# Reading an antibody interface on an IPT/TIG domain-containing protein

The target is an IPT/TIG domain-containing protein from a Gemmatimonadota bacterium, and the sequence shown may be just one domain of it. The site is a stretch of strands and neighboring loops, faced by the heavy and light chains of an antibody Fv.

Target sequence: MPGSYALKSFCSGTKPDRAGTSGNNITITGTNAIGNFSASVTSQGITTNYSGTYSTTPPDGITVHLTSPLPTDLVGTYRLRNDSLAVSGTVAGQRLSLVGTRVP

Starting Fv: VH: QVQLVQSGAELKKPGASVKLSCKASGYTFTSPFVSWVKQATGQGLEWIGEIYPGNGNTYYNEKFKGRATLTADKSTSTAYMELRSLRSEDSAVYFCARLDAGPRFDIWGTGTTVTVSS VL: DIQMTQSPSSLSASVGDRVTITCKASDHIDGFLAWYQQKPGQAPRLLISGATNLQTGVPSRFSGSGTGKDYTLTISSLQPEDFATYYCQQYLGQPFTFGGGTKVEIK

Structure prediction before any mutation:
Amino acid sequence: MPGSYALKSFCSGTKPDRAGTSGNNITITGTNAIGNFSASVTSQGITTNYSGTYSTTPPDGITVHLTSPLPTDLVGTYRLRNDSLAVSGTVAGQRLSLVGTRVP
Amino acid sequence: QVQLVQSGAELKKPGASVKLSCKASGYTFTSPFVSWVKQATGQGLEWIGEIYPGNGNTYYNEKFKGRATLTADKSTSTAYMELRSLRSEDSAVYFCARLDAGPRFDIWGTGTTVTVSS
Amino acid sequence: DIQMTQSPSSLSASVGDRVTITCKASDHIDGFLAWYQQKPGQAPRLLISGATNLQTGVPSRFSGSGTGKDYTLTISSLQPEDFATYYCQQYLGQPFTFGGGTKVEIK
């Protein structure tokens, strides 16, 4: 799971936002089981910087402990395949999903 | 034992409304979403929408927005779907289903048959 | 909306046969795919999530594979209790959408 990812899609609510994801990134450090992340996400012209920790539970469970901009937890699932990381889950009754492609 | 028990069959005329119930037991009702899924006779499955009972947030398939209303009663652990302005093509079995955090439909209700005939 | 195209719509098979069902998404769903089994008069039952992960209590003769837009459910040695209709479903984003179903019948 560790690495840098270019964000290919981000969805808050009903549909993935495939447009406007250029330049957005996620950096992950640690192991497949536990680690830290930071992300810069621009949606509808607003850039938000996120940071926190994550942990995984086999086979595909993930909990993301966001610490910035506000403390909250995302609980969901992840897929890690070759160059792609995908996460889908829920934060306080809100659907979220994202797809990132690993960058060198 | 986790269960979703649905209300009994409904026979309606075109233009009427129906309100279906889905009573949850064996888990904390307020945390997982509850979805509603339509299955017309001999047809596949179509997602109608979902509700988060903890705060009442709803999401609808656009095909049903304006005709379907999802509600939940936390005190009775019961989700409801009201479908208005019924048409013959609304004749179907309607399922409620619990979504896990993933979200995957891991527990399904027993289904309610709605028949709309003139 | 992401359309799910499932094939075949039906098939006939004998006990012991290897059965393969395919599902194609109209856009990349990145492994956020579930498979359900439904017997007549019953609700669907979750078999596989994440394209490949068997649910607890699901026999190991069921397996899933695929990536991107193309996914496969395989039953390696069909048993009498496996005659049912099977549905794929994407859960990457709303609206959640299902394939048209594959009815597996006894030959």

Every structure and every change in binding described here comes from prediction, not measurement. Numbering runs sequentially along each chain and follows no antibody scheme. Each mutant is built on the running best, initially the starting Fv, and compared with it.

## CDR-L1 and the heavy-chain aromatics

Q: Heavy-chain F33 rests on target T90, G93 and R95, and heavy-chain Y59 hydrogen-bonds to Q94. Light-chain F32 covers target A86, V87 and S88, while light-chain D30 grazes R79 and V99. What follows from heavy-chain F to L at position 33 and Y to K at 59, with light-chain D to L at 30 and F to I at 32?

A: The mutant ranks far lower and cannot be placed reliably on the target. Losing three aromatic rings may remove too much packing surface, but no single mutation can be blamed.

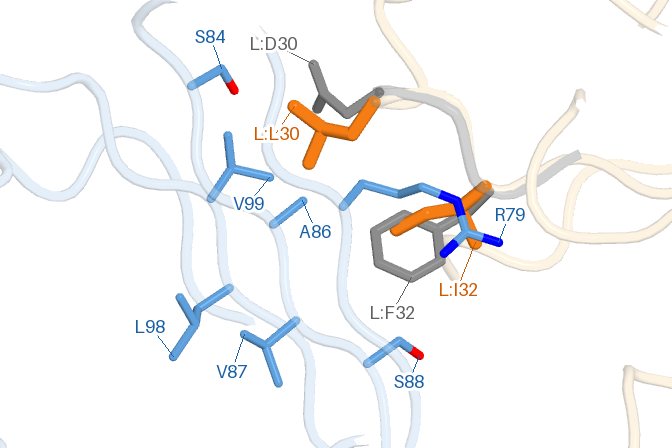
Light-chain D to L at 30 and F to I at 32, overlaid on the earlier pose near target A86, V87, S88 and V99, with old side chains gray, new ones orange and target residues blue. Here and below, any dashes link polar atoms that lie close in one sampled model; the text follows the consensus of the predictions, so the two can differ.

Q: What about light-chain D to M at position 30 alone, where the aspartate only brushes target R79 and V99?

A: It is predicted to diminish binding. The pose is uncertain, and the aspartate's faint contacts do not explain the loss.

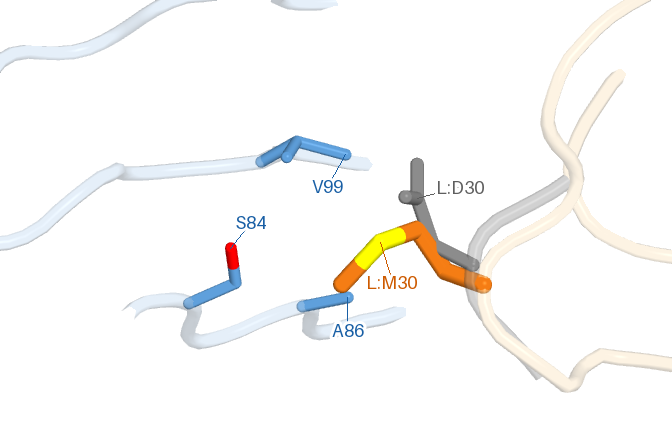
Light-chain D to M at position 30, with target S84, A86 and V99.

## The heavy-chain loops and their neighbors

Q: The backbone of heavy-chain G102, in CDR-H3, hydrogen-bonds to target T77 and S88. How does G to N at position 102 fare?

A: It ranks lower, without a dependable pose. Glycine probably lets the loop approach the target's strands more closely than a residue with a side chain can.

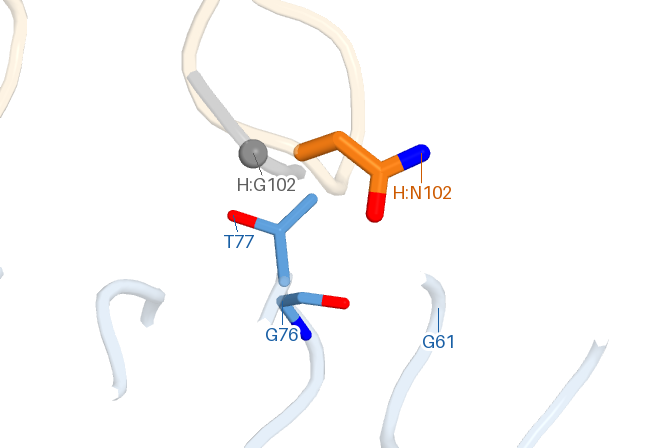
Heavy-chain G to N at position 102, with target G61, G76 and T77.

Q: Heavy-chain F33, in CDR-H1, lies against target T90, G93 and R95. What does F to D at position 33 do?

A: This mutation is predicted to destabilize the complex, and its contacts cannot be assigned with confidence. Aspartate could in principle pair with the arginine, but the position seems to need a ring's broad surface more than a charge.

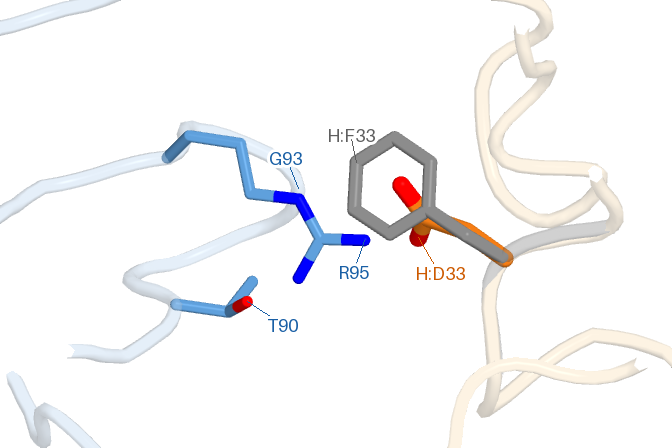
Heavy-chain F to D at position 33, overlaid on the earlier pose beside target T90, G93 and R95.

Q: Heavy-chain F33 and Y52 both touch target G93. Light-chain framework residue S49 skims target D60 and R79, and the light-chain G50 backbone hydrogen-bonds to R79. What comes of heavy-chain F to L at position 33 and Y to R at 52, plus light-chain S to L at 49 and G to A at 50?

A: Binding is predicted to diminish sharply, and no trustworthy pose emerges. Lost rings, added positive charge near target R95 and crowding around R79 are all plausible causes.

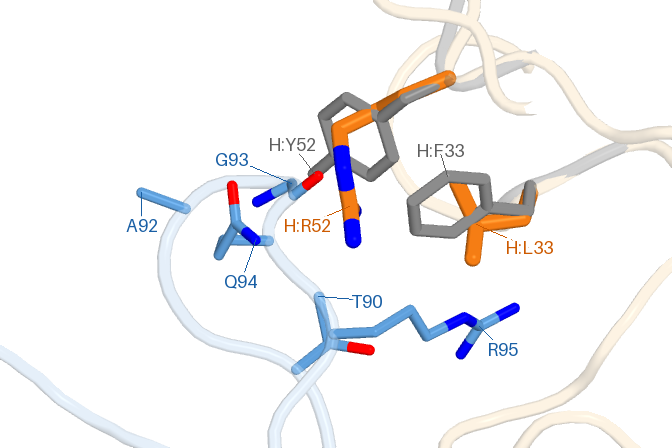
Heavy-chain F to L at 33 and Y to R at 52, overlaid on the earlier pose near target T90, G93 and R95.

Q: In CDR-H3, heavy-chain L99 lightly contacts target R95. Heavy-chain R104 forms a salt bridge with target D60 but also sits near the like-charged R79. How do L to A at position 99 and R to E at 104 compare?

A: The pair ranks lower, with the pose unresolved. Reversing the charge might suit target R79, but it would turn attraction to D60 into repulsion. The smaller side chain at 99 may also contribute.

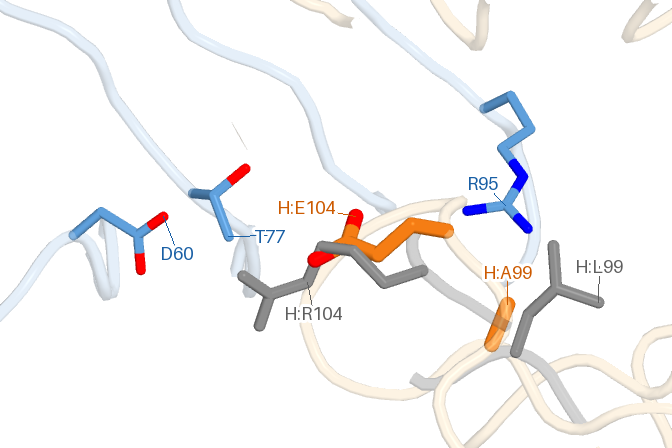
Heavy-chain L to A at 99 and R to E at 104, with target D60, T77 and R95.

## The loops facing the target's arginines

Q: Light-chain G31 hardly reaches target R79. Light-chain N53, in CDR-L2, leans on target P59 and hydrogen-bonds to D60. What is the effect of G to D at position 31 with N to L at 53?

A: The mutant is predicted to stabilize the complex and becomes the running best. Light-chain D31 lies against target R79 and R81, forming a salt bridge with R81, while light-chain L53 packs against D60 and R79. New hydrogen bonds link light-chain H28 to target R18, light-chain T52 to R79, and heavy-chain Y59 to G93. An acid beside two arginines is a likely benefit, though neither mutation is tested alone.

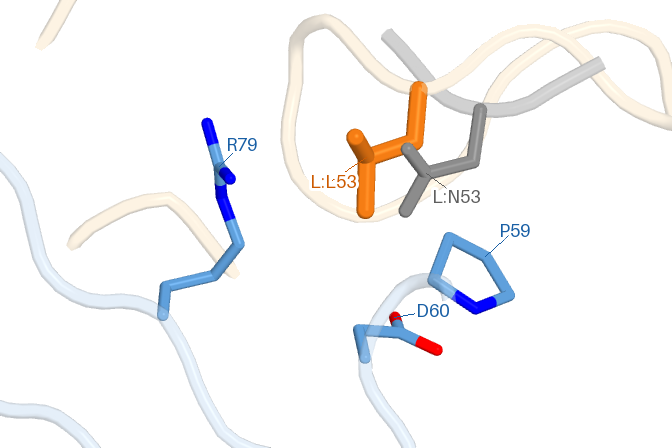
Light-chain N to L at position 53, with target P59, D60 and R79.

Q: Heavy-chain F33 now contacts target G93 and R95, heavy-chain E50 pairs with R95, and the heavy-chain G102 backbone bonds to T77. Light-chain D27 has a salt bridge to target R18. What happens with heavy-chain F to Y at position 33, E to Q at 50 and G to Y at 102, plus light-chain D to R at 27?

A: It ranks much lower and yields no reliable pose. Removing acids that pair with target arginines and putting a ring at position 102 could each be costly.

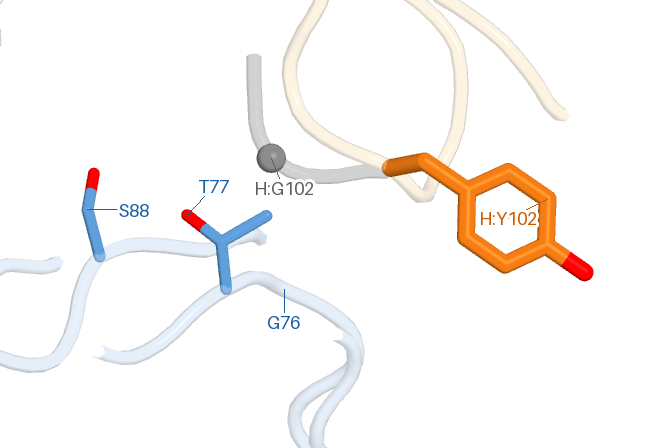
Heavy-chain G to Y at position 102, overlaid on the earlier pose near target G76, T77 and S88.

Q: Heavy-chain A101 touches target V75, while heavy-chain F105 has no lasting target contact. Light-chain D30 now pairs with target R18 and touches V99, and light-chain F96 rests on R95. What results from heavy-chain A to N at position 101 and F to M at 105, with light-chain D to M at 30 and F to W at 96?

A: Together they are predicted to boost binding, and all four enter the running best. Light-chain M30 gives up the salt bridge and spreads across target S84, L85, A86 and V99. Heavy-chain N101 and light-chain W96 keep their predecessors' partners, and heavy-chain M105 still makes no steady contact. Heavy-chain Y59 gains contacts with target G13 and R95, while the previously gained hydrogen bonds disappear.

Broader packing by methionine and tryptophan may explain the gain. Yet the same methionine ranks lower alone in the starting Fv, so either its value depends on context or the other mutations outweigh it.

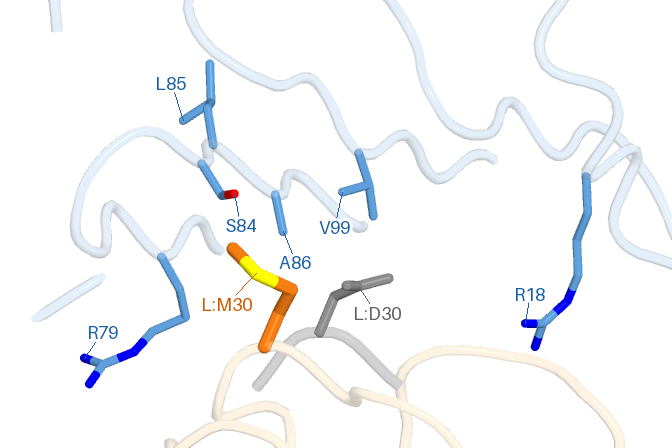
Light-chain D to M at position 30, with target R18, S84, L85, A86 and V99.

## CDR-H2 and the surrounding rings

Q: Heavy-chain Y59 lies against target G13, T14 and R95 and hydrogen-bonds to the R95 backbone. Where does Y to N at position 59 rank?

A: It ranks higher and takes over as the running best. The asparagine touches only target G13, but heavy-chain W47 now reaches T14, heavy-chain F33 reaches Q94, and light-chain M30 reaches R81. Backbone hydrogen bonds involving heavy-chain N55 and light-chain G66 are lost. A compact, neutral side chain may let its neighbors settle against the target.

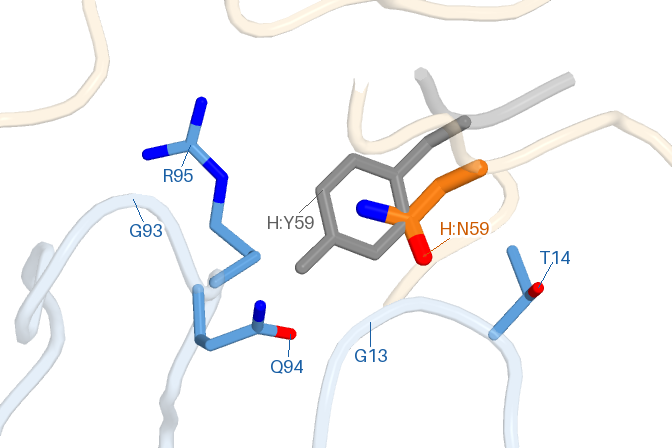
Heavy-chain Y to N at position 59, with target G13, T14 and R95.

Q: Heavy-chain F33 covers target G93, Q94 and R95, and light-chain F32 covers Y78, R79, A86 and S88. What if both change from F to L?

A: The complex is predicted to be strongly destabilized. Heavy-chain L33 touches only target T90 and light-chain L32 only S88, and a few gains elsewhere do not compensate. Leucine is hydrophobic too, so the flat shape of one or both rings probably matters.

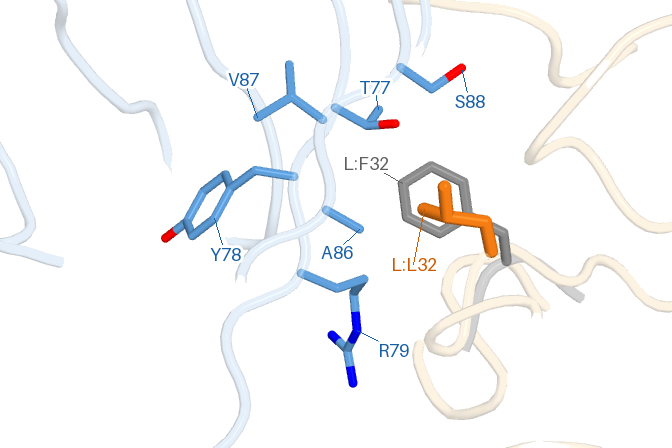
Light-chain F to L at position 32, with target Y78, R79, A86 and S88.

Q: Heavy-chain N59 sits against target G13. What does N to K at position 59 bring?

A: This mutant ranks far lower. The lysine touches target T14 instead, and the contacts gained by heavy-chain W47, heavy-chain F33 and light-chain M30 vanish. Like tyrosine, lysine may be too long here, and it adds positive charge near target R95.

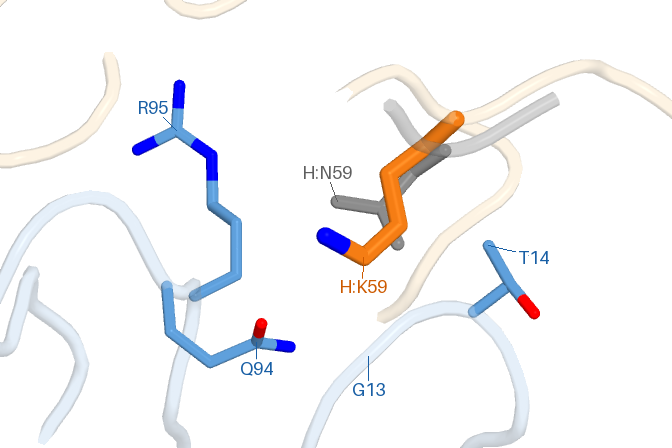
Heavy-chain N to K at position 59, with target G13, T14, Q94 and R95.

## CDR-H3 and the edges of the site

Q: Heavy-chain P103 packs against target R95, which heavy-chain L99 only grazes. What do L to F at position 99 and P to R at 103 do?

A: They are predicted to diminish binding greatly. Heavy-chain F99 packs against target R95, while heavy-chain R103 touches T77 and forms a salt bridge with D60. These attractive-looking contacts do not account for the drop. Proline may be needed to shape the loop, or the phenylalanine may crowd it.

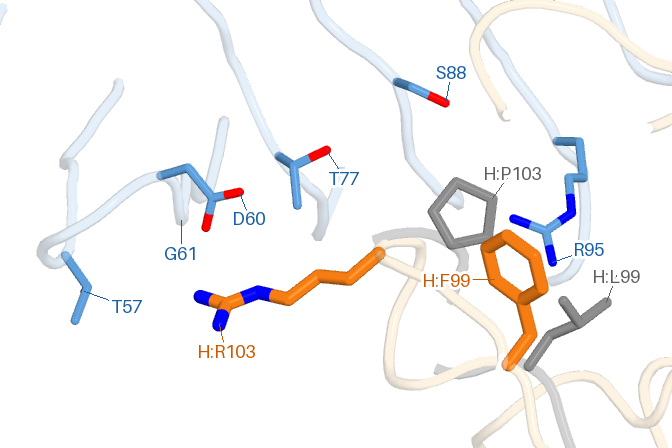
Heavy-chain L to F at 99 and P to R at 103, with target D60, T77 and R95.

Q: Heavy-chain Y52 rests on target G93, and light-chain M30 stretches across target R79, R81, S84, L85 and A86. How do heavy-chain Y to T at position 52 and light-chain M to Y at 30 fare?

A: The mutant ranks lower. The threonine scarcely reaches target G93, and the tyrosine touches only V99. Both positions lose packing, which presumably outweighs new backbone hydrogen bonds from CDR-H3.

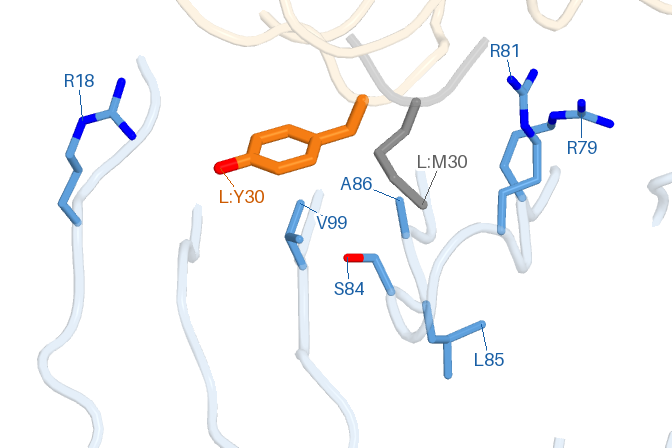
Light-chain M to Y at position 30, with target R79, R81, S84, L85, A86 and V99.

Q: Heavy-chain N57 hydrogen-bonds to target Q94 and the G93 backbone. What follows from N to L at position 57?

A: A large loss of binding is predicted. Leucine touches target Q94, but its side chain cannot make either hydrogen bond, and heavy-chain F33 and W47 lose contacts too. The amide likely holds CDR-H2 against this turn of the target.

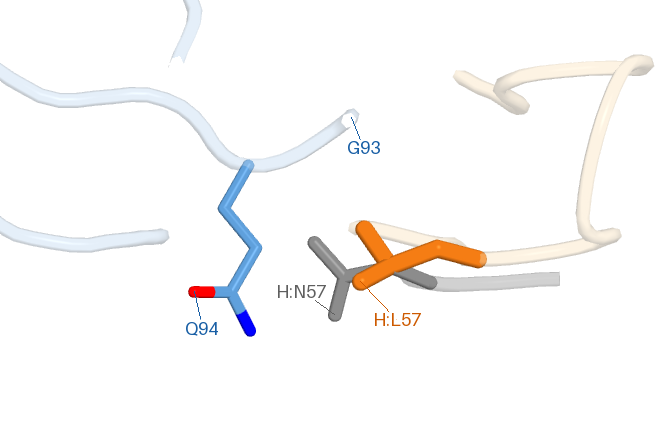
Heavy-chain N to L at position 57, with target G93 and Q94.

## The whole interface

The best design overall is the mutant that introduces heavy-chain Y to N at position 59. It also carries heavy-chain N101 and M105 and light-chain M30, D31, L53 and W96. It ranks far higher than the starting Fv, and its interface is predicted with confidence.

Final Fv: VH: QVQLVQSGAELKKPGASVKLSCKASGYTFTSPFVSWVKQATGQGLEWIGEIYPGNGNTNYNEKFKGRATLTADKSTSTAYMELRSLRSEDSAVYFCARLDNGPRMDIWGTGTTVTVSS VL: DIQMTQSPSSLSASVGDRVTITCKASDHIMDFLAWYQQKPGQAPRLLISGATLLQTGVPSRFSGSGTGKDYTLTISSLQPEDFATYYCQQYLGQPWTFGGGTKVEIK

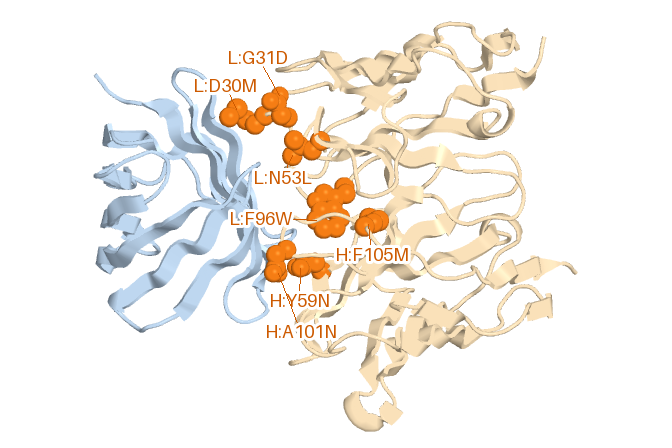
The final complex, with the target pale blue, the binder pale orange and side chains that differ from the start as orange spheres.

Around target G93, Q94 and R95, the predictions favor rings at heavy-chain 33 and 52 and light-chain 96, an acid at heavy-chain 50, and a hydrogen-bonding amide at heavy-chain 57. Beside target G13, heavy-chain 59 does best with a small, neutral asparagine. In CDR-H3, the favored design keeps heavy-chain G102 close to target T77, P103 against R95, and R104 paired with D60.

Along target R79 to S88, the favored light chain offers a flexible methionine at 30, an acid at 31, a ring at 32 and leucine at 53. The evidence is firmest at heavy-chain 33, 57, 59 and 102, where single mutations isolate an effect; most other preferences rest on combined mutations.

The predictions argue against shrinking the rings at heavy-chain 33 and light-chain 32, adding a side chain at heavy-chain 102, making heavy-chain 57 hydrophobic, or bringing more positive charge toward the target's arginines.